Student: What are we starting from?

Tutor: A nanobody against a DUF3221 domain-containing protein from Chryseomicrobium aureum. Structures and binding effects here are a model's predictions, not measurements.

Student: Here is the target: MKMQWLYILVVIFFLAGCQQSTQGNDEMDYLTYEGTIAAVEDGRFLVVNGASEDDIETLEPLEIVLKHNKGVWFTYEALDELSTGMTVRVMHEGSEDSLPGYGEAVEVEVLQDVD

And the starting nanobody: QVQLQESGGGLVQAGGSLRLSCAASAAIFRSNVMGWYRQAPGKERAAAAAALSPNRTYAADSVKGRFTISRDNAKNTVYLQMNSLKPEDTAVYYCAALSRYNPREQYWGQGTQVTVSS

Predicted complex (target, then binder):
């Protein structure tokens, strides 16, 4: 059973409410994922909820995902201001039900910078 | 799924040992991180051990020192040697192949039951 069914049901439920707004009031709320950036690659970055500074310094990215049984790769265009070790909140519209997950970031809020 | 085939599960008394095997196709075996996940009733599936690289393995804290992952590259097979088994090790054990580069490329075996009696 994929998380896509839950995502589809949410969309259908909103449409069944018959609320149509041309000014964006009917927009889907963004989902959020918070955690520490464990890797930054070309075109994407990995966020793992609960990863510590020691994890980032001593473990490979996939190892961090396995240790915490969590993590999502996000595609994103504005990677030049993101670094491993930052704590971020990622706004997105859904992610794949995999480990690590996979999604597209709409916006990234840096909650805690490095240093 | 014929791409990954587990074997070696069963019933064993606490303190005993089992060895799980997972045969994979050459393409899957060569291109992915091979590992073992487990899922106990009512719990989420989690990694038990993984062969990260030729010289680096992962083992969950709960199994460190007791479980050892190894590879036979000629047979495209990974093994999980499970020693000093405890009742909390009771779970379905899944072989998995995970891509470092594409999180959508994952391959999972059908699972093999390991039951550890006290």
């Amino acid at each position: 059973m994929k998380m896509q069914w839950l995502y589809i049901l949410v969309v259908i439920f909103f449409l069944a409410g018959c609320q149509q707004s041309t000014q964006g009031n009917d927009e889907m709320d963004y989902l959020t994922y918070e955690g520490t950036i464990a890797a930054v690659e070309d075109g994407r970055f990995l966020v793992v909820n609960g990863a510590s500074e020691d994890d980032i310094e001593t473990l490979e990215p996939l190892e961090i995902v396995l240790k915490h049984n969590k993590g999502v790769w996000f595609t994103y265009e504005a990677l030049d201001e993101l670094s491993t070790g930052m704590t971020v909140r990622v706004m997105h519209e859904g992610s794949e039900d995999s480990l690590p997950g996979y999604g597209e970031a709409v916006e990234v809020e840096v909650l805690q910078d490095v240093d | 799924q014929v791409q990954l085939q587990e074997s070696g599960g069963g019933l064993v008394q606490a303190g005993g040992s089992l060895r799980l095997s997972c045969a994979a196709s050459a393409a899957i075996f060569r291109s992915n991180v091979m590992g073992w996940y487990r899922q106990a009733p009512g719990k989420e599936r989690a990694a038990a051990a993984a062969a990260l690289s030729p010289n680096r393995t992962y083992a969950a804290d709960s199994v460190k020192g007791r479980f050892t992952i190894s590879r036979d590259n000629a047979k495209n097979t990974v093994y999980l040697q499970m020693n000093s088994l405890k009742p909390e090790d009771t779970a379905v054990y899944y072989c998995a192949a995970l891509s470092r580069y594409n999180p959508r490329e994952q391959y999972w075996g059908q699972g093999t039951q390991v039951t550890v009696s006290s």

How does it sit?

Tutor: Numbering each chain sequentially, binder V33, Y37, A47, L52 and Y58 cover a target helix bearing L62, E63, L66 and K67. Binder R56 forms a salt bridge with target E63, while CDR3 reaches target W73, Y102 and nearby loops.

Student: The first step is Y58L/L98Y/R100K. Y58 contacts target L66 and K67, L98 grazes target L66 and L99, and R100 pairs with target E60. Does this weaken binding?

Tutor: Yes, sharply, by prediction. No reliable pose emerges, so contacts cannot identify the culprit. The starting design remains the parent, our best so far.

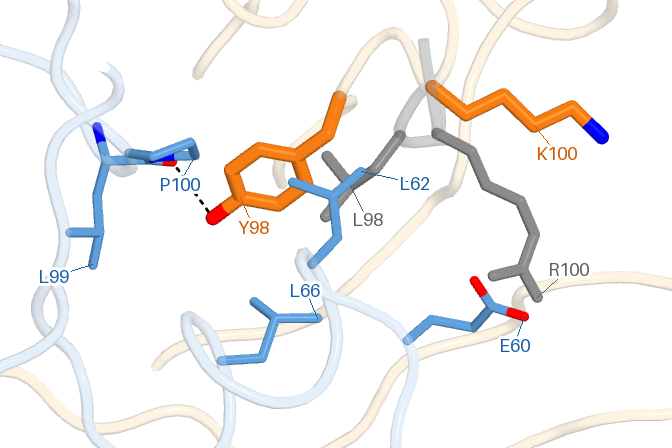
L98Y and R100K near target E60, L66 and L99, with old side chains gray, new ones orange and target residues blue. Throughout, dashed lines are the polar contacts of just the one model drawn; the text goes by what most predictions agree on, which may be fewer bonds.

Student: Is the binder improved by N32Y/L52I/N102Y? N32 has no steady contact, L52 packs against target E63, and N102 brushes target R44.

Tutor: It appears so, and this becomes the parent. I52 still meets E63, and binder R56 now packs there too, while neither tyrosine makes steady contact. Branched isoleucine may fit the helix better, but no mutation is isolated.

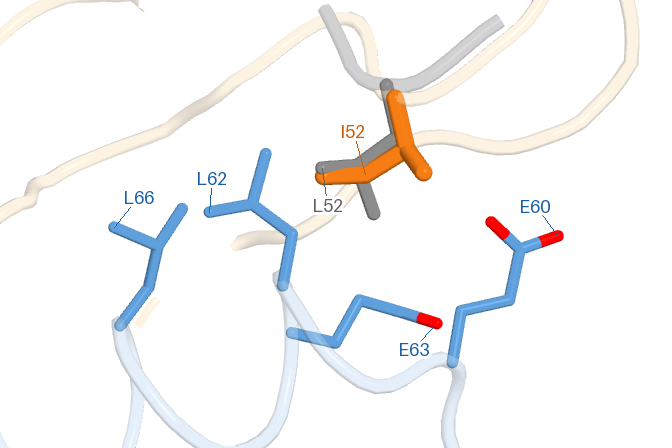
L52I beside target L62, E63 and L66.

Student: Would I52T/T57N/R100G be worth keeping? I52 rests on target E63, T57 grazes it, and R100 pairs with target E60.

Tutor: No, predicted binding declines steeply, with no trustworthy pose. Losing both hydrophobic surface and a positive charge could be responsible.

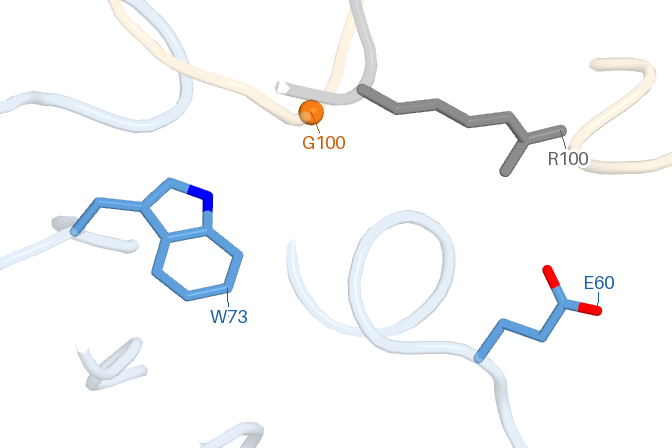
R100G laid onto the parent's pose, near target E60 and W73.

Student: Does I52L/S53G/Y102N make binding less effective? I52 meets target E63, S53 skims target E60, and binder Y102 has no steady partner.

Tutor: Yes, far less in the model. L52 still meets E63, but binder R56 loses its hydrogen bond to target T58 and its packing on E60 and E63. Leucine's shape or glycine's flexibility may unsettle CDR2.

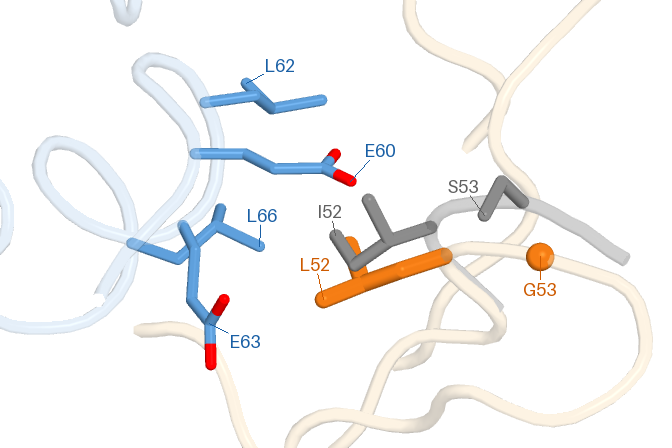
I52L and S53G near target E60, L62 and E63.

Student: Does Y58F/R100K/R104P improve things? Y58 packs on target L66 and K67, while R100 and R104 form salt bridges with target E60 and E96, respectively.

Tutor: It appears so, giving a new parent. F58 and K100 preserve those contacts. P104 gives up the salt bridge and packs on target W73, P100 and Y102, while binder Y102 settles against target R44, W73 and Y102. Proline may stiffen CDR3 against these rings, though the three mutations share the credit.

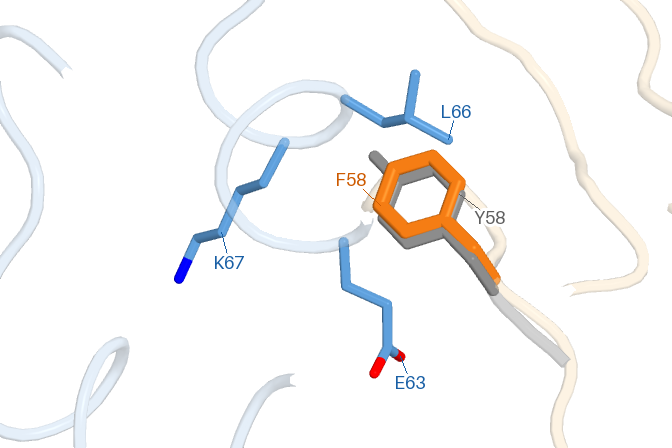
Y58F beside target E63, L66 and K67.

Student: Would I52L/Y102N/P104R be worth adopting? I52 touches target E63, binder Y102 and P104 share target W73 and Y102, and they also reach R44 and P100, respectively.

Tutor: No, computed binding declines. R104 regains its salt bridge to target E96, but N102 merely brushes target R44. The charge pair apparently cannot make up for lost packing.

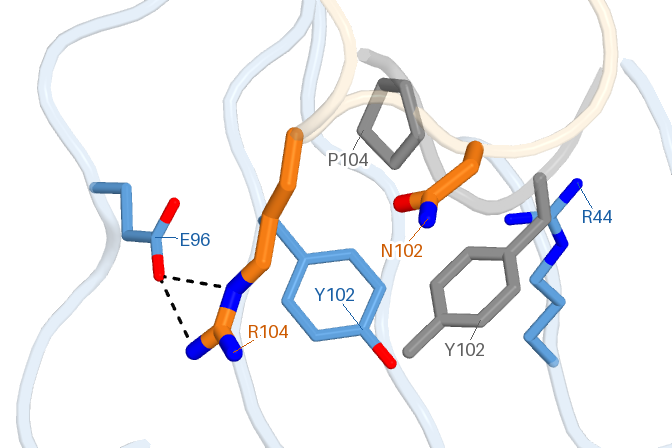
P104R and Y102N near target R44, E96 and Y102, with the parent laid onto the new pose.

Student: Does L98M/Y101F weaken the binder? L98 grazes target L66 and L99, and Y101 grazes target E41.

Tutor: No, it is predicted to be about equally effective, so the parent stays. M98 packs on target L99, and F101 has no steady contact. Both swaps are conservative and seem tolerated.

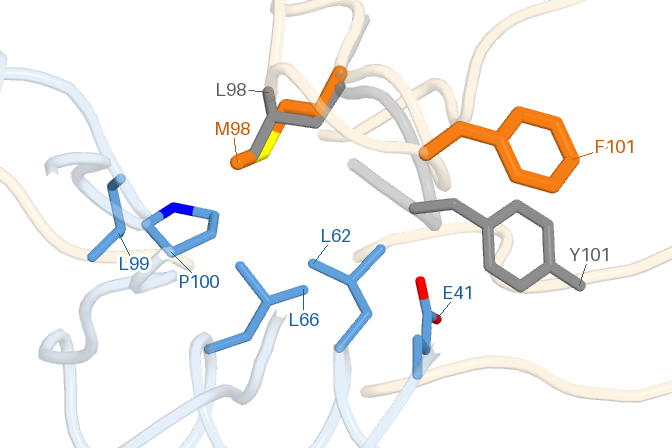
L98M and Y101F near target E41, L66 and L99.

Student: Is I52L/K100R/Y102N an improvement? I52 meets target E63, K100 pairs with target E60, and binder Y102 lies on target R44, W73, T75 and Y102.

Tutor: It appears not; modelled binding worsens greatly. R100 keeps the salt bridge, but N102 retains only R44, and binder P104 loses target W73 and P100. I52L and Y102N have fared poorly together each time, so their effects remain entangled.

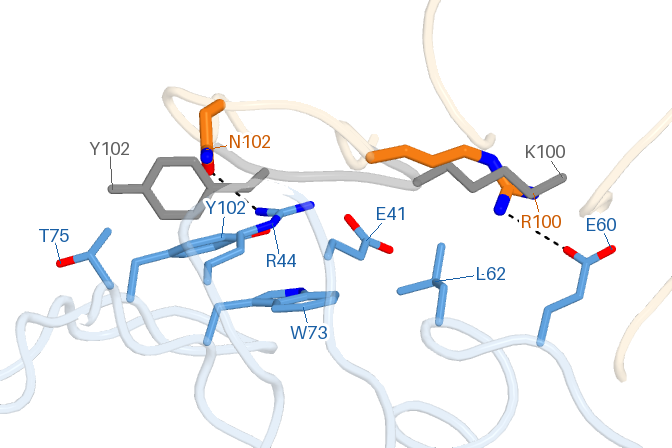
Y102N and K100R near target R44, E60, W73 and Y102.

Student: Would we keep I52Q/F58R/Y102M? I52 and F58 lie along target E63, L66 and K67, and binder Y102 covers the patch around target W73.

Tutor: No, expected binding falls heavily, and the model cannot place the binder with confidence. Polar replacements probably suit the helix poorly, especially arginine near positive K67.

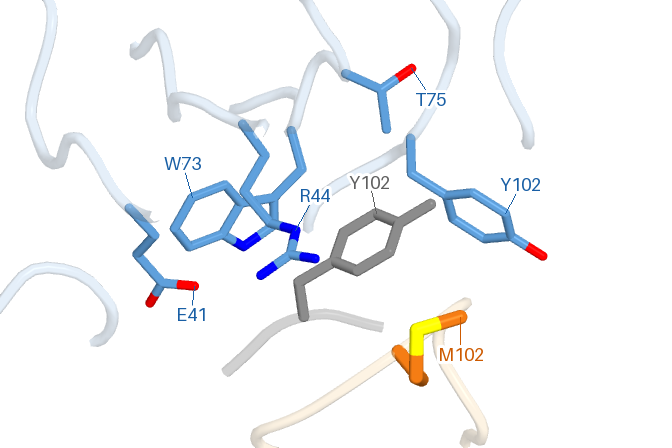
Y102M laid onto the parent's pose, near target R44, W73 and Y102.

Student: Does R30S/S99N make it less effective? R30 has no steady contact, and S99 only skims target L62.

Tutor: No, more effective by prediction, and it becomes the parent. Neither new residue holds the target. Binder I52 gains target L62, Y101 regains a backbone hydrogen bond to target R44, and P103 gains target P100, while binder Y102 and P104 lose target W73. The contacts offer no clear explanation; the effect may be indirect.

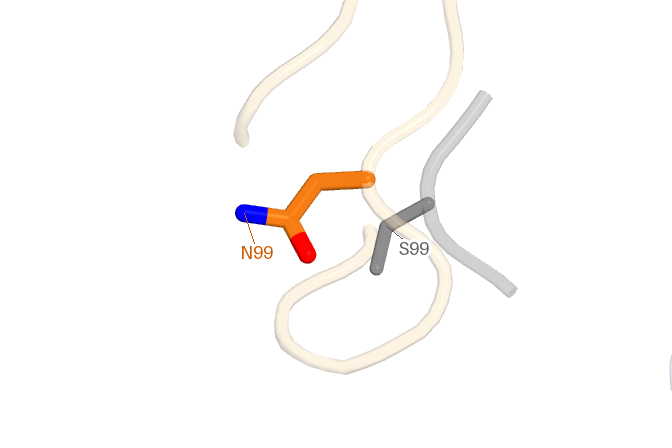
S99N, with no target residue close enough to draw.

Student: Is the binder improved by I52V/F58Y/L98I? I52 packs on target L62 and E63, F58 on target E63, L66 and K67, and L98 brushes target L99.

Tutor: It appears not; predicted binding is much worse. V52 loses L62, Y58 loses E63, and several CDR3 contacts disappear. Valine may be too short, though the other mutations could contribute.

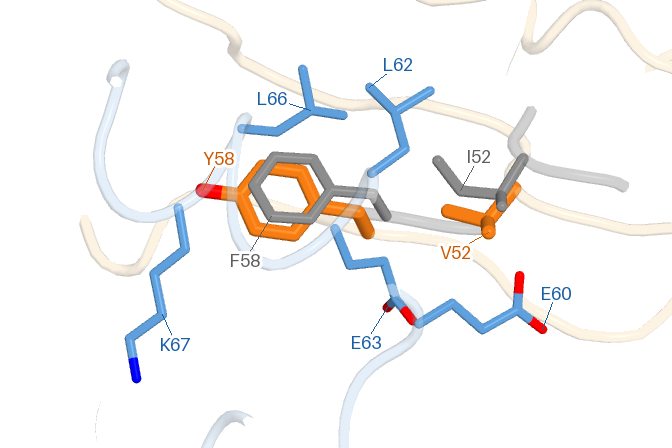
F58Y and I52V near target L62, E63, L66 and K67.

Student: Would R56T/F58V/Y101H be worth keeping? R56 holds target T58, E60 and E63, F58 covers the helix, and Y101's backbone bonds to target R44.

Tutor: No, computed binding drops sharply, leaving no dependable pose. Threonine cannot supply arginine's charge or reach, and valine covers less than phenylalanine, so either could explain it.

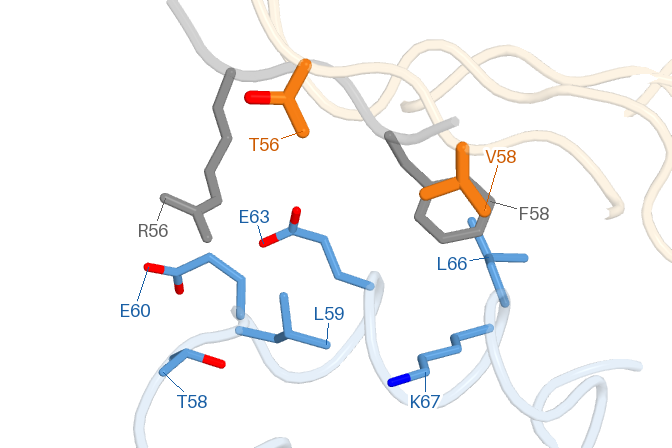
F58V and R56T near target T58, E60, E63 and L66.

Student: Does T57K/L98V/Y102M weaken binding? T57 grazes target E63, L98 grazes target L99, and binder Y102 packs on the target's Y102.

Tutor: Yes, the model predicts weaker binding. K57 forms no salt bridge, V98 has no steady contact, and M102 hardly reaches the target's tyrosine. Lost ring packing may contribute.

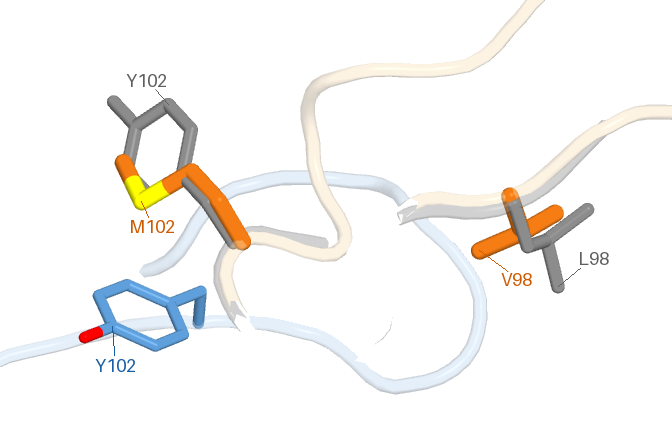
Y102M and L98V with target Y102, the parent laid onto the new pose.

Student: Does F58R/L98V/P103Q improve it? F58 covers target E63, L66 and K67, L98 skims target L99, and P103 nestles against target W73, P100 and Y102.

Tutor: It appears not; predicted binding is far worse, and the pose is uncertain. Long polar side chains replace rings at both main patches, plausibly spoiling their packing.

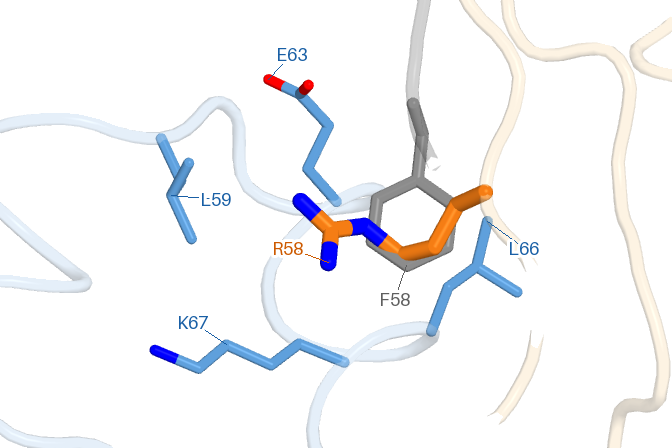
F58R near target E63, L66 and K67.

Student: Would V33Y/I52Y/Q106M be worth adopting? V33 touches target L62, I52 touches L62 and E63, and Q106 packs on target S98 and bonds to L99's backbone.

Tutor: No, modelled binding declines greatly. Y52 adds a hydrogen bond to E63, but M106 cannot keep the one to L99, and binder R56 loses its T58 bond and its packing on E60 and E63. The bulky tyrosines may crowd it aside.

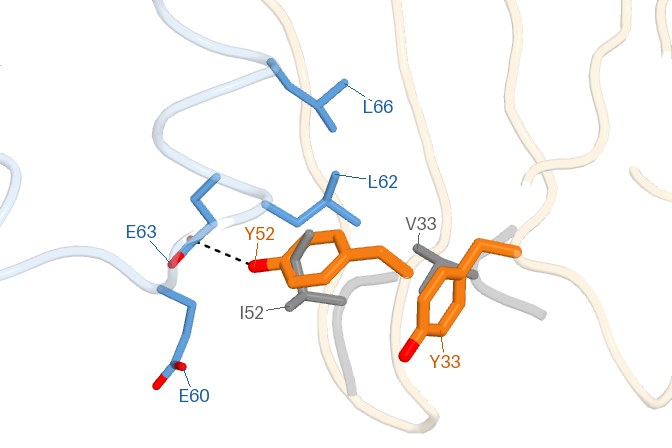
I52Y and V33Y near target E60, L62 and E63.

Student: Does I52R/T57Y/P103L make binding less effective? I52 lies on target L62 and E63, T57 brushes E63, and P103 sits among target W73, P100 and Y102.

Tutor: Yes, much less by prediction, with no convincing pose. The larger side chains may not fit, and leucine lacks proline's rigidity.

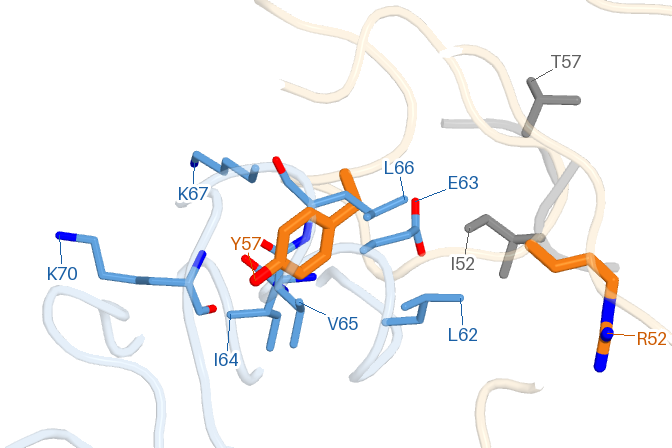
I52R and T57Y laid onto the parent's pose, near target L62, E63 and L66.

Student: Which design comes out best?

Tutor: The one carrying R30S/N32Y/L52I/Y58F/S99N/R100K/N102Y/R104P, with a confidently modelled interface and far better predicted binding than the start.

Its sequence is: QVQLQESGGGLVQAGGSLRLSCAASAAIFSSYVMGWYRQAPGKERAAAAAAISPNRTFAADSVKGRFTISRDNAKNTVYLQMNSLKPEDTAVYYCAALNKYYPPEQYWGQGTQVTVSS

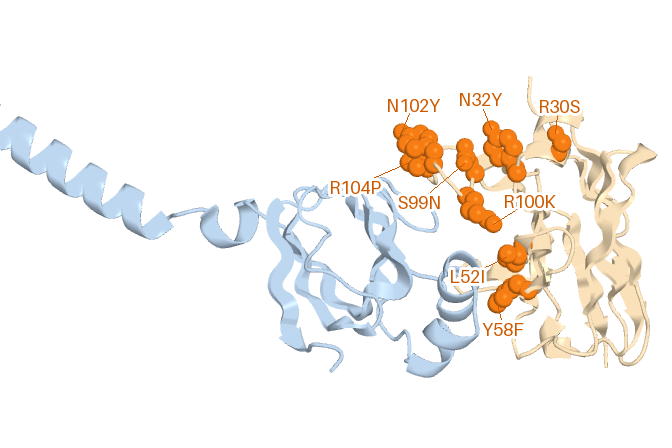
The final complex, target pale blue and binder pale orange, with side chains that differ from the start as orange spheres.

Student: So what does this target want?

Tutor: The predictions favor hydrophobic cover for the helix around target L62 and L66: binder V33, Y37 and A47, with isoleucine at 52 and phenylalanine at 58. Beside them, binder R56 supplies a long, positive side chain for target E63. At target W73, P100 and Y102, they favor compact rings, with binder P103 and P104 next to a tyrosine at 102. Binder Q106 hydrogen-bonds to target L99's backbone, and the backbones of binder R45 and Y101 bond to target N69 and R44.

They disfavor polar, smaller or bulkier residues at binder 52, losing the ring at 58 or 102, replacing either proline, and dislodging R56. Since the mutations come in groups, these preferences are inferences, but an added salt bridge or hydrogen bond does not seem to repay disturbed packing.